# Fitting a nanobody to a kinase association-domain protein

A tryptophan sits in a target loop at this binding site, with phenylalanines, tyrosines and methionines for company. The target is a Deferribacterales protein containing a calcium/calmodulin-dependent protein kinase II association domain, and the binder is a nanobody.

Target sequence: MNEKSLWKFLEKHLNAIYSGDFKTYEETSHKDLTLYEWFVAPHRIEGLSFHKFMMENNWASTHDGFNIHLTNKKAQVYNDTAILTYTLIISYKNEGKIEHKVVNETRVVIKFGNTLKVVHVHKSPGK

Starting nanobody: QVQLVESGGGLVQPGGSLRLSCAASGFLFSKILTGWYRQAPGKQRELVARFIFGDRAYYADSVKGRFTISGDNAKNTVYLQMNSLKPEDTAVYYCNALRFRSFDGAIHYEYWGQGTQVTVSS

All structures and binding effects here are computed rather than measured, and they may be mistaken. Numbering runs sequentially along each chain, without an antibody scheme. Each step alters the working design, meaning the best one so far.

## CDR2 and the tip of CDR3

What happens when R50S, Y58R and I107L are made together? Predicted affinity falls sharply. Binder Arg50 gives up its hydrogen bond to the backbone of target Val40, and Arg58 only grazes target His43, where tyrosine rested on both Pro42 and His43. Leu107 adds contact with target Tyr18 and His63. The CDR2 losses look costly, but this step cannot separate the substitutions.

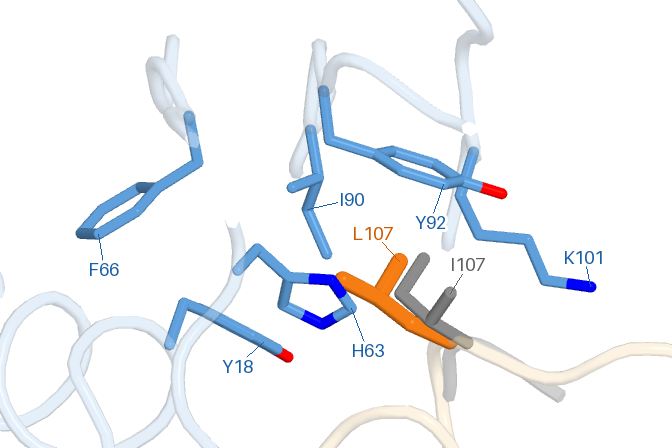
I107L near target Ile90, Tyr92 and Lys101, with the old side chain gray, the new one orange and target residues blue. These views use one predicted model apiece and draw its polar contacts as dashes; the description keeps to bonds found in a majority of the models.

How does the design respond to G105W? It scores below the starting nanobody. Binder Gly105 hardly reaches target Phe39 and Met54, whereas tryptophan lies against both, as well as Glu37, Val40, Ile45 and Phe50. These added contacts do not explain the decline; perhaps the loop needs glycine's flexibility.

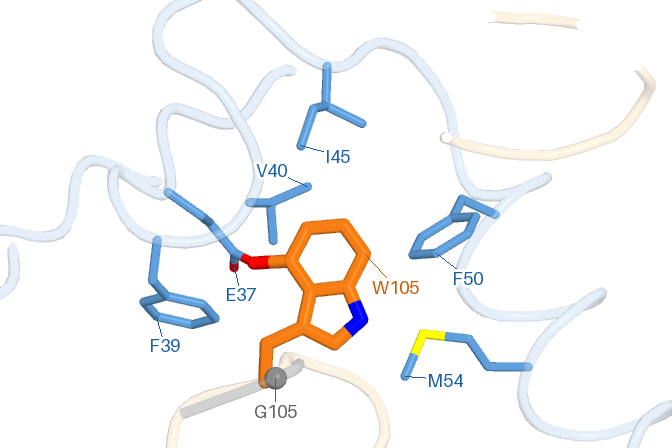
G105W among target Glu37, Phe39, Val40, Phe50 and Met54.

What do F53S, F103K and A106T do in combination? Predicted affinity stays about level, so the starting design remains. Binder Ser53 touches the target's own Phe53 but loses its Ser49 and Phe50. Lys103 surrenders much of the old ring's hydrophobic contact, including target Ile17 and Met54, while Thr106 gains hydrogen bonds to target Tyr18 and Lys123. Gains and losses may cancel.

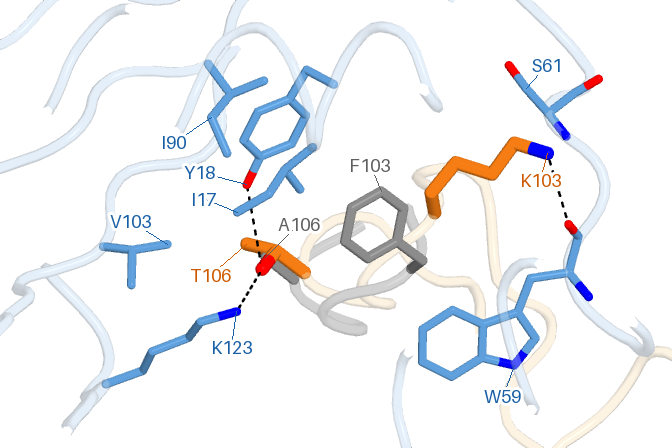
F103K and A106T with target Ile17, Tyr18, Ser61, Ile90 and Lys123.

## CDR3 along the target's strands

Does removing one carbon with I107V matter? Predicted affinity rises, and this becomes the working design. Binder Val107 retains isoleucine's contacts with target Ile90, Tyr92 and Lys101 and adds Phe66, while binder Arg101 settles against Tyr92. The smaller branched side chain may let the loop sit more snugly on these strands.

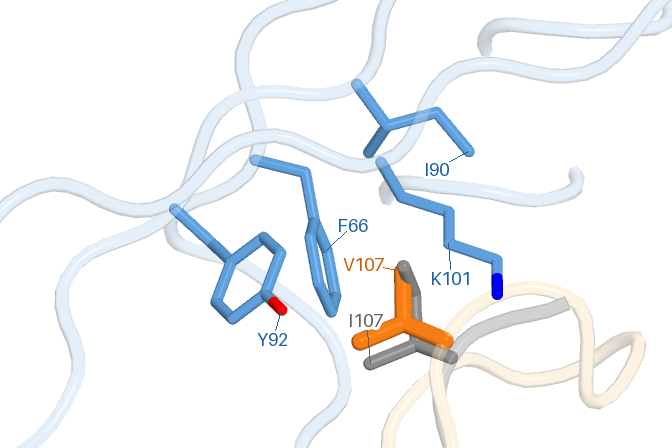
I107V beside target Phe66, Ile90, Tyr92 and Lys101.

And what of V107L at the same position? It is expected to reduce affinity. Leucine reaches target Tyr18 and His63 but leaves Phe66, and binder Arg101 loses its hydrogen bond to the backbone of target Lys93. With valine ahead of both isoleucine and leucine, this spot seems to prefer a compact hydrophobic group.

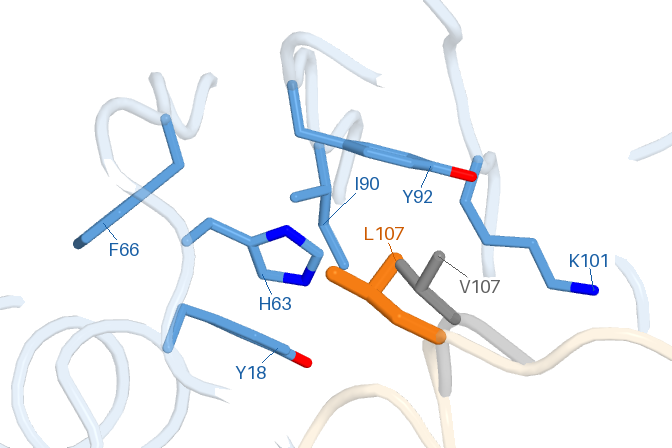
V107L with target Tyr18, His63, Phe66, Ile90 and Tyr92.

What follows when D104G removes a charged side chain? The substitution is predicted to be harmless, with no clear gain, and is not kept. Binder Asp104 forms a salt bridge with target Lys123 and a hydrogen bond with Tyr18, but also lies near the target's negative Glu105. Glycine bonds to Lys123 through its backbone instead. That bond and relief from repulsion may offset the losses.

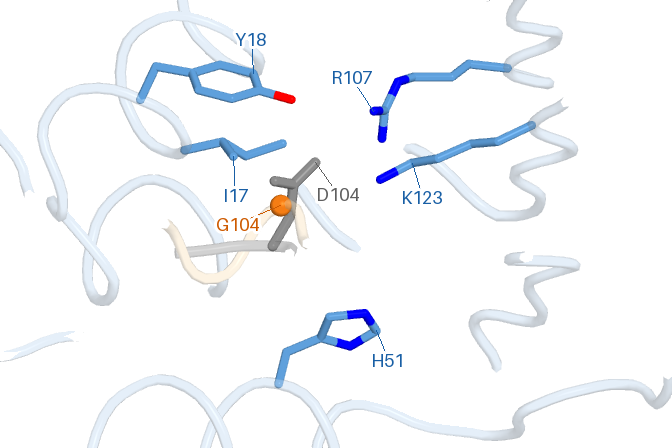
D104G near target Ile17, Tyr18 and Lys123.

How does the loop take S102P? The variant scores far below the working design. Binder Ser102 rests against target Tyr18 and Phe66, but with proline the nanobody cannot be placed reliably. Proline restricts the backbone and lacks an amide hydrogen, so it may disturb the shape of CDR3.

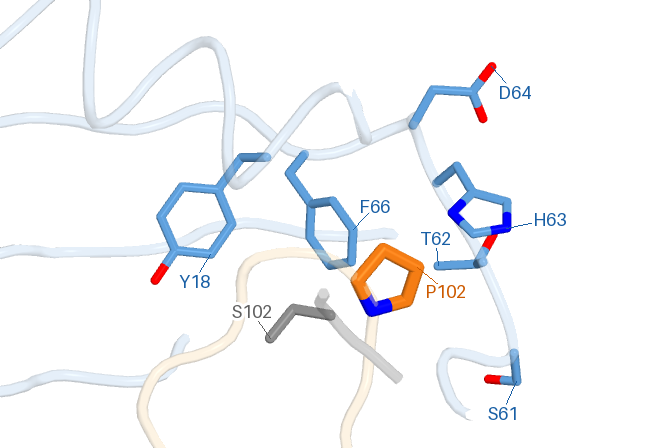
S102P laid onto the earlier design's pose, near target Tyr18, His63 and Phe66.

What does an aromatic ring bring in R101F? Predicted affinity falls. Binder Arg101 lies along target Phe66 and Tyr92 and hydrogen-bonds to Asn94 and the Lys93 backbone. Phenylalanine touches target Ser61 and Phe66, but its ring cannot donate those bonds, which probably accounts for the drop.

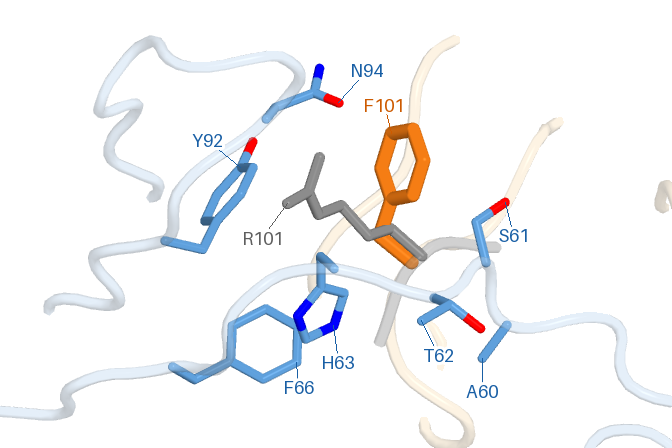
R101F with target Ser61, Phe66, Tyr92 and Asn94.

Where does A106K leave the design? It is predicted to be very harmful. Binder Ala106 sits at the edge of contact with target Tyr18, Phe39, Ile90, Lys101 and Lys123, and the variant has no dependable bound arrangement. A long, positive side chain may be both crowded and repelled near those lysines.

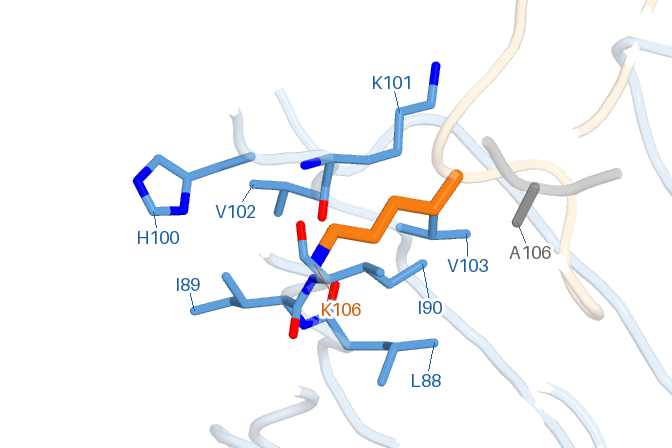
A106K laid onto the earlier design's pose, beside target Ile90, Lys101 and Val103.

## The target's Phe39 loop and Phe50 helix

What does R50S do by itself? Predicted affinity falls steeply. In the working design, binder Arg50 hydrogen-bonds to the backbone of target Phe39 and Val40. Serine, probably too short to reach, makes no lasting contact, and binder Phe100 also loses touch with Phe39. This substitution alone could therefore account for much of the first step's decline.

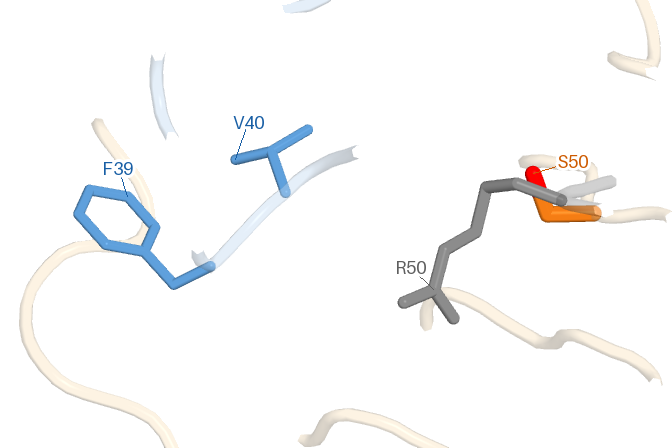
R50S facing target Phe39 and Val40.

How does L98G compare with the working design? It scores far lower. Binder Leu98 leans on target Phe39, and without that side chain the modelled complex becomes uncertain. Glycine removes hydrophobic surface and may also loosen the base of CDR3, so a modest contact could conceal a structural role.

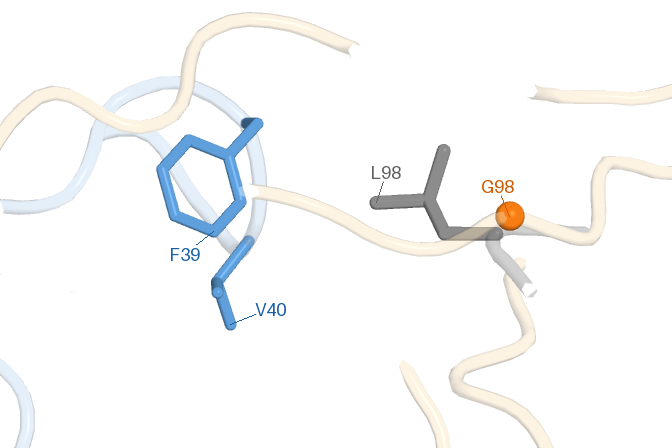
L98G laid onto the earlier design's pose, next to target Phe39 and Val40.

What comes of F53P in CDR2? It is expected to enhance affinity and is carried forward. Here the binder's phenylalanine touches only target Phe53, while proline meets target Phe50 too. Nearby, binder Ile52 gains contact with target Val40, and binder Asp55 and Arg56 hydrogen-bond to the target's Glu46 backbone and His43, respectively. Proline may hold CDR2 in a shape that suits this surface.

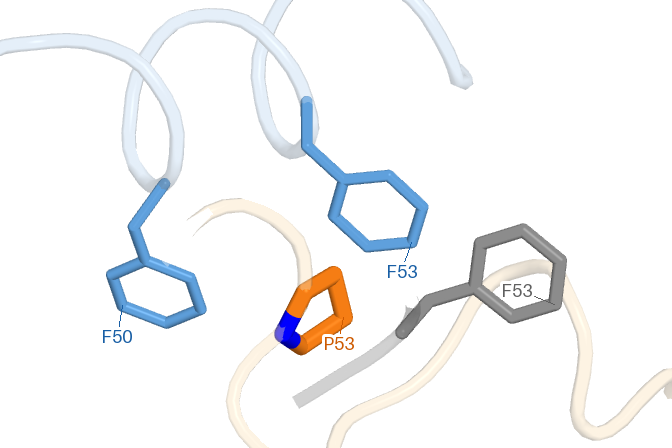
F53P with target Phe50 and Phe53, the old binder laid onto the new pose.

How do S30G, P53L and Y58F fare as a set? Together they are predicted to be strongly harmful. Binder Leu53 loses target Phe50, Phe58 loses target Pro42, and the recently gained Ile52 and Asp55 contacts of the binder disappear. Position 30 only skims the target before and after. A shifted CDR2 is a plausible cause, though no single substitution can be blamed.

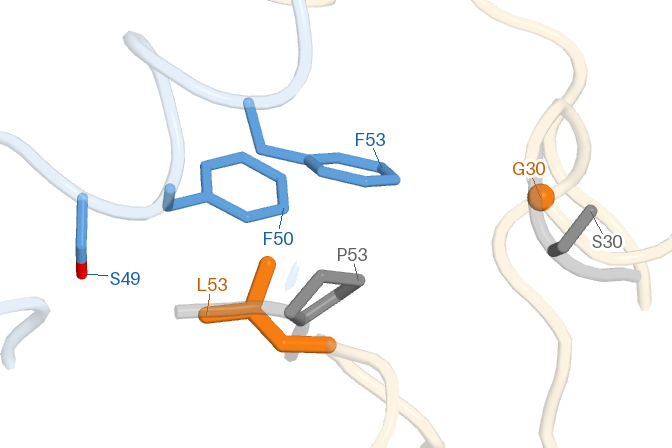
P53L and S30G, shown with target Ser49, Phe50 and Phe53.

## Across CDR2 and CDR3

What if G54P, S102T and D104G arrive together? The combination scores above the working design and replaces it. Binder Pro54 presses on target Ser49 and Phe53, where glycine made scant contact. Thr102 keeps serine's partners, target Tyr18 and Phe66, and Gly104 again bonds through its backbone to target Lys123. Binder Phe103 gains target Met54 and Thr62, while binder Arg56 leaves target His43 and takes over the Glu46 backbone bond from Asp55. D104G was neutral alone in an earlier design, but the credit here belongs to the group.

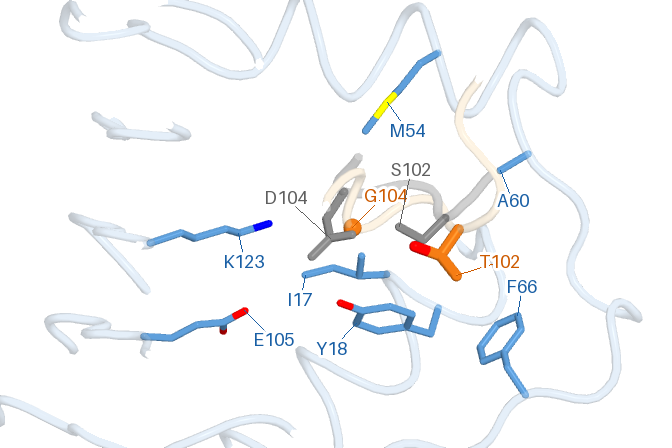
D104G and S102T near target Tyr18, Phe66, Glu105 and Lys123.

What is the effect of a hydroxyl group, introduced by I52T? Predicted affinity falls. Binder Thr52 keeps target Phe50 and gains a hydrogen bond to His43, but loses isoleucine's contact with Val40. Binder Leu98 and Phe100 also part from target Phe39 and Phe50, respectively. The new polar bond apparently does not repay the lost hydrophobic packing.

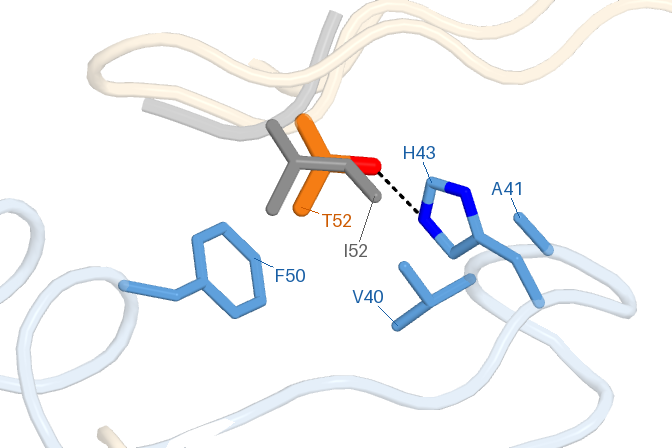
I52T among target Val40, Ala41, His43 and Phe50.

How does CDR3 respond to T102F, G104H and V107L? These substitutions are expected to reduce affinity. Binder Phe102 meets the same residues as threonine, and His104 adds target Ile17, His51 and a hydrogen bond to Tyr25. However, Leu107 loses target Ile90, and binder Phe103 loses target Thr62. Leucine was unfavorable alone, so the other substitutions cannot be judged separately.

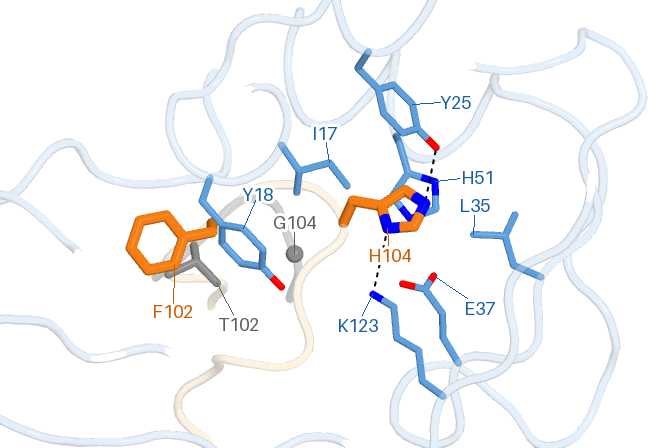
G104H and T102F with target Ile17, Tyr18, Tyr25, His51 and Lys123.

What changes with F103Y? Predicted affinity hardly moves, and phenylalanine stays. Binder Tyr103 preserves the ring's contacts, including target Ile17, Met54 and Met55, and adds hydrogen bonds to the backbone of target Trp59 and Ala60. Those bonds may only repay the cost of taking the hydroxyl out of water.

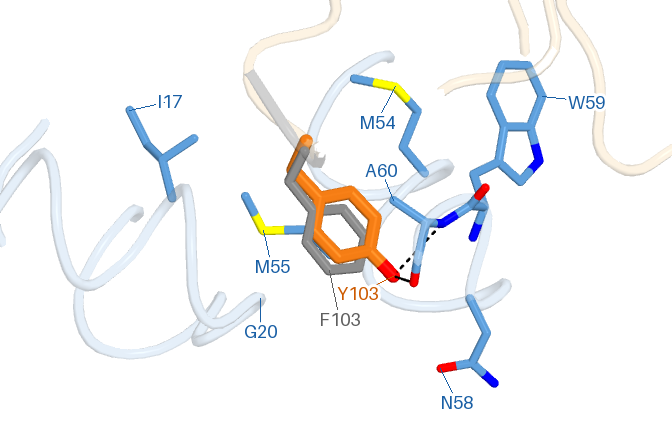
F103Y surrounded by target Ile17, Met54, Met55, Trp59 and Ala60.

## The whole interface

The best design carries F53P, G54P, S102T, D104G and I107V. Its predicted affinity is far above that of the starting nanobody, and its interface is modelled with confidence.

Final nanobody: QVQLVESGGGLVQPGGSLRLSCAASGFLFSKILTGWYRQAPGKQRELVARFIPPDRAYYADSVKGRFTISGDNAKNTVYLQMNSLKPEDTAVYYCNALRFRTFGGAVHYEYWGQGTQVTVSS

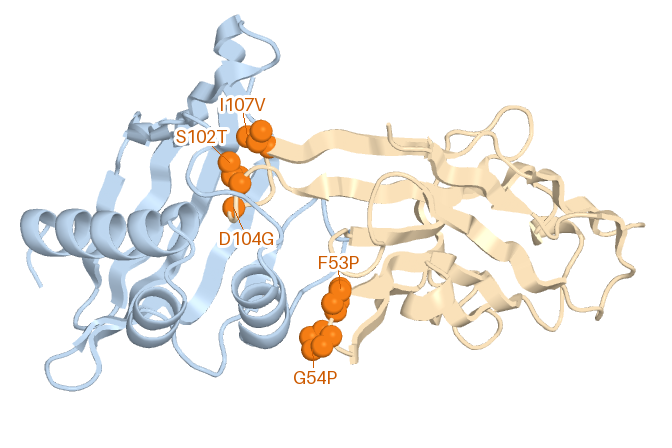
The final complex, with the target pale blue, the binder pale orange and side chains that differ from the start as orange spheres.

The predictions favor a binder that holds the target's Phe39 and Val40 loop with both polar and hydrophobic groups: arginine at 50 to reach the backbone, with isoleucine at 52 and leucine at 98 to cover the side chains. Against the helix bearing target Phe50 and Phe53, they favor proline at binder position 53, with Pro54 supported only as part of a combination. Target Trp59 is covered by binder Lys31, Leu33, Pro53 and Phe100, of which only position 53 is varied here.

In CDR3, the preference is for arginine at 101 to donate hydrogen bonds and compact valine at 107 against target Ile90 and Tyr92. Either phenylalanine or tyrosine at 103 suits the methionine patch, serine or threonine serves at 102, and position 104 can do without its salt bridge.

The predictions argue against proline at binder position 102, tryptophan at 105, lysine at 106 and leucine at 107, and against trimming Arg50, Ile52 or Leu98. Added bulk or an extra hydrogen bond does not reliably raise predicted affinity, and compact residues that fit the surface appear to serve these loop tips best.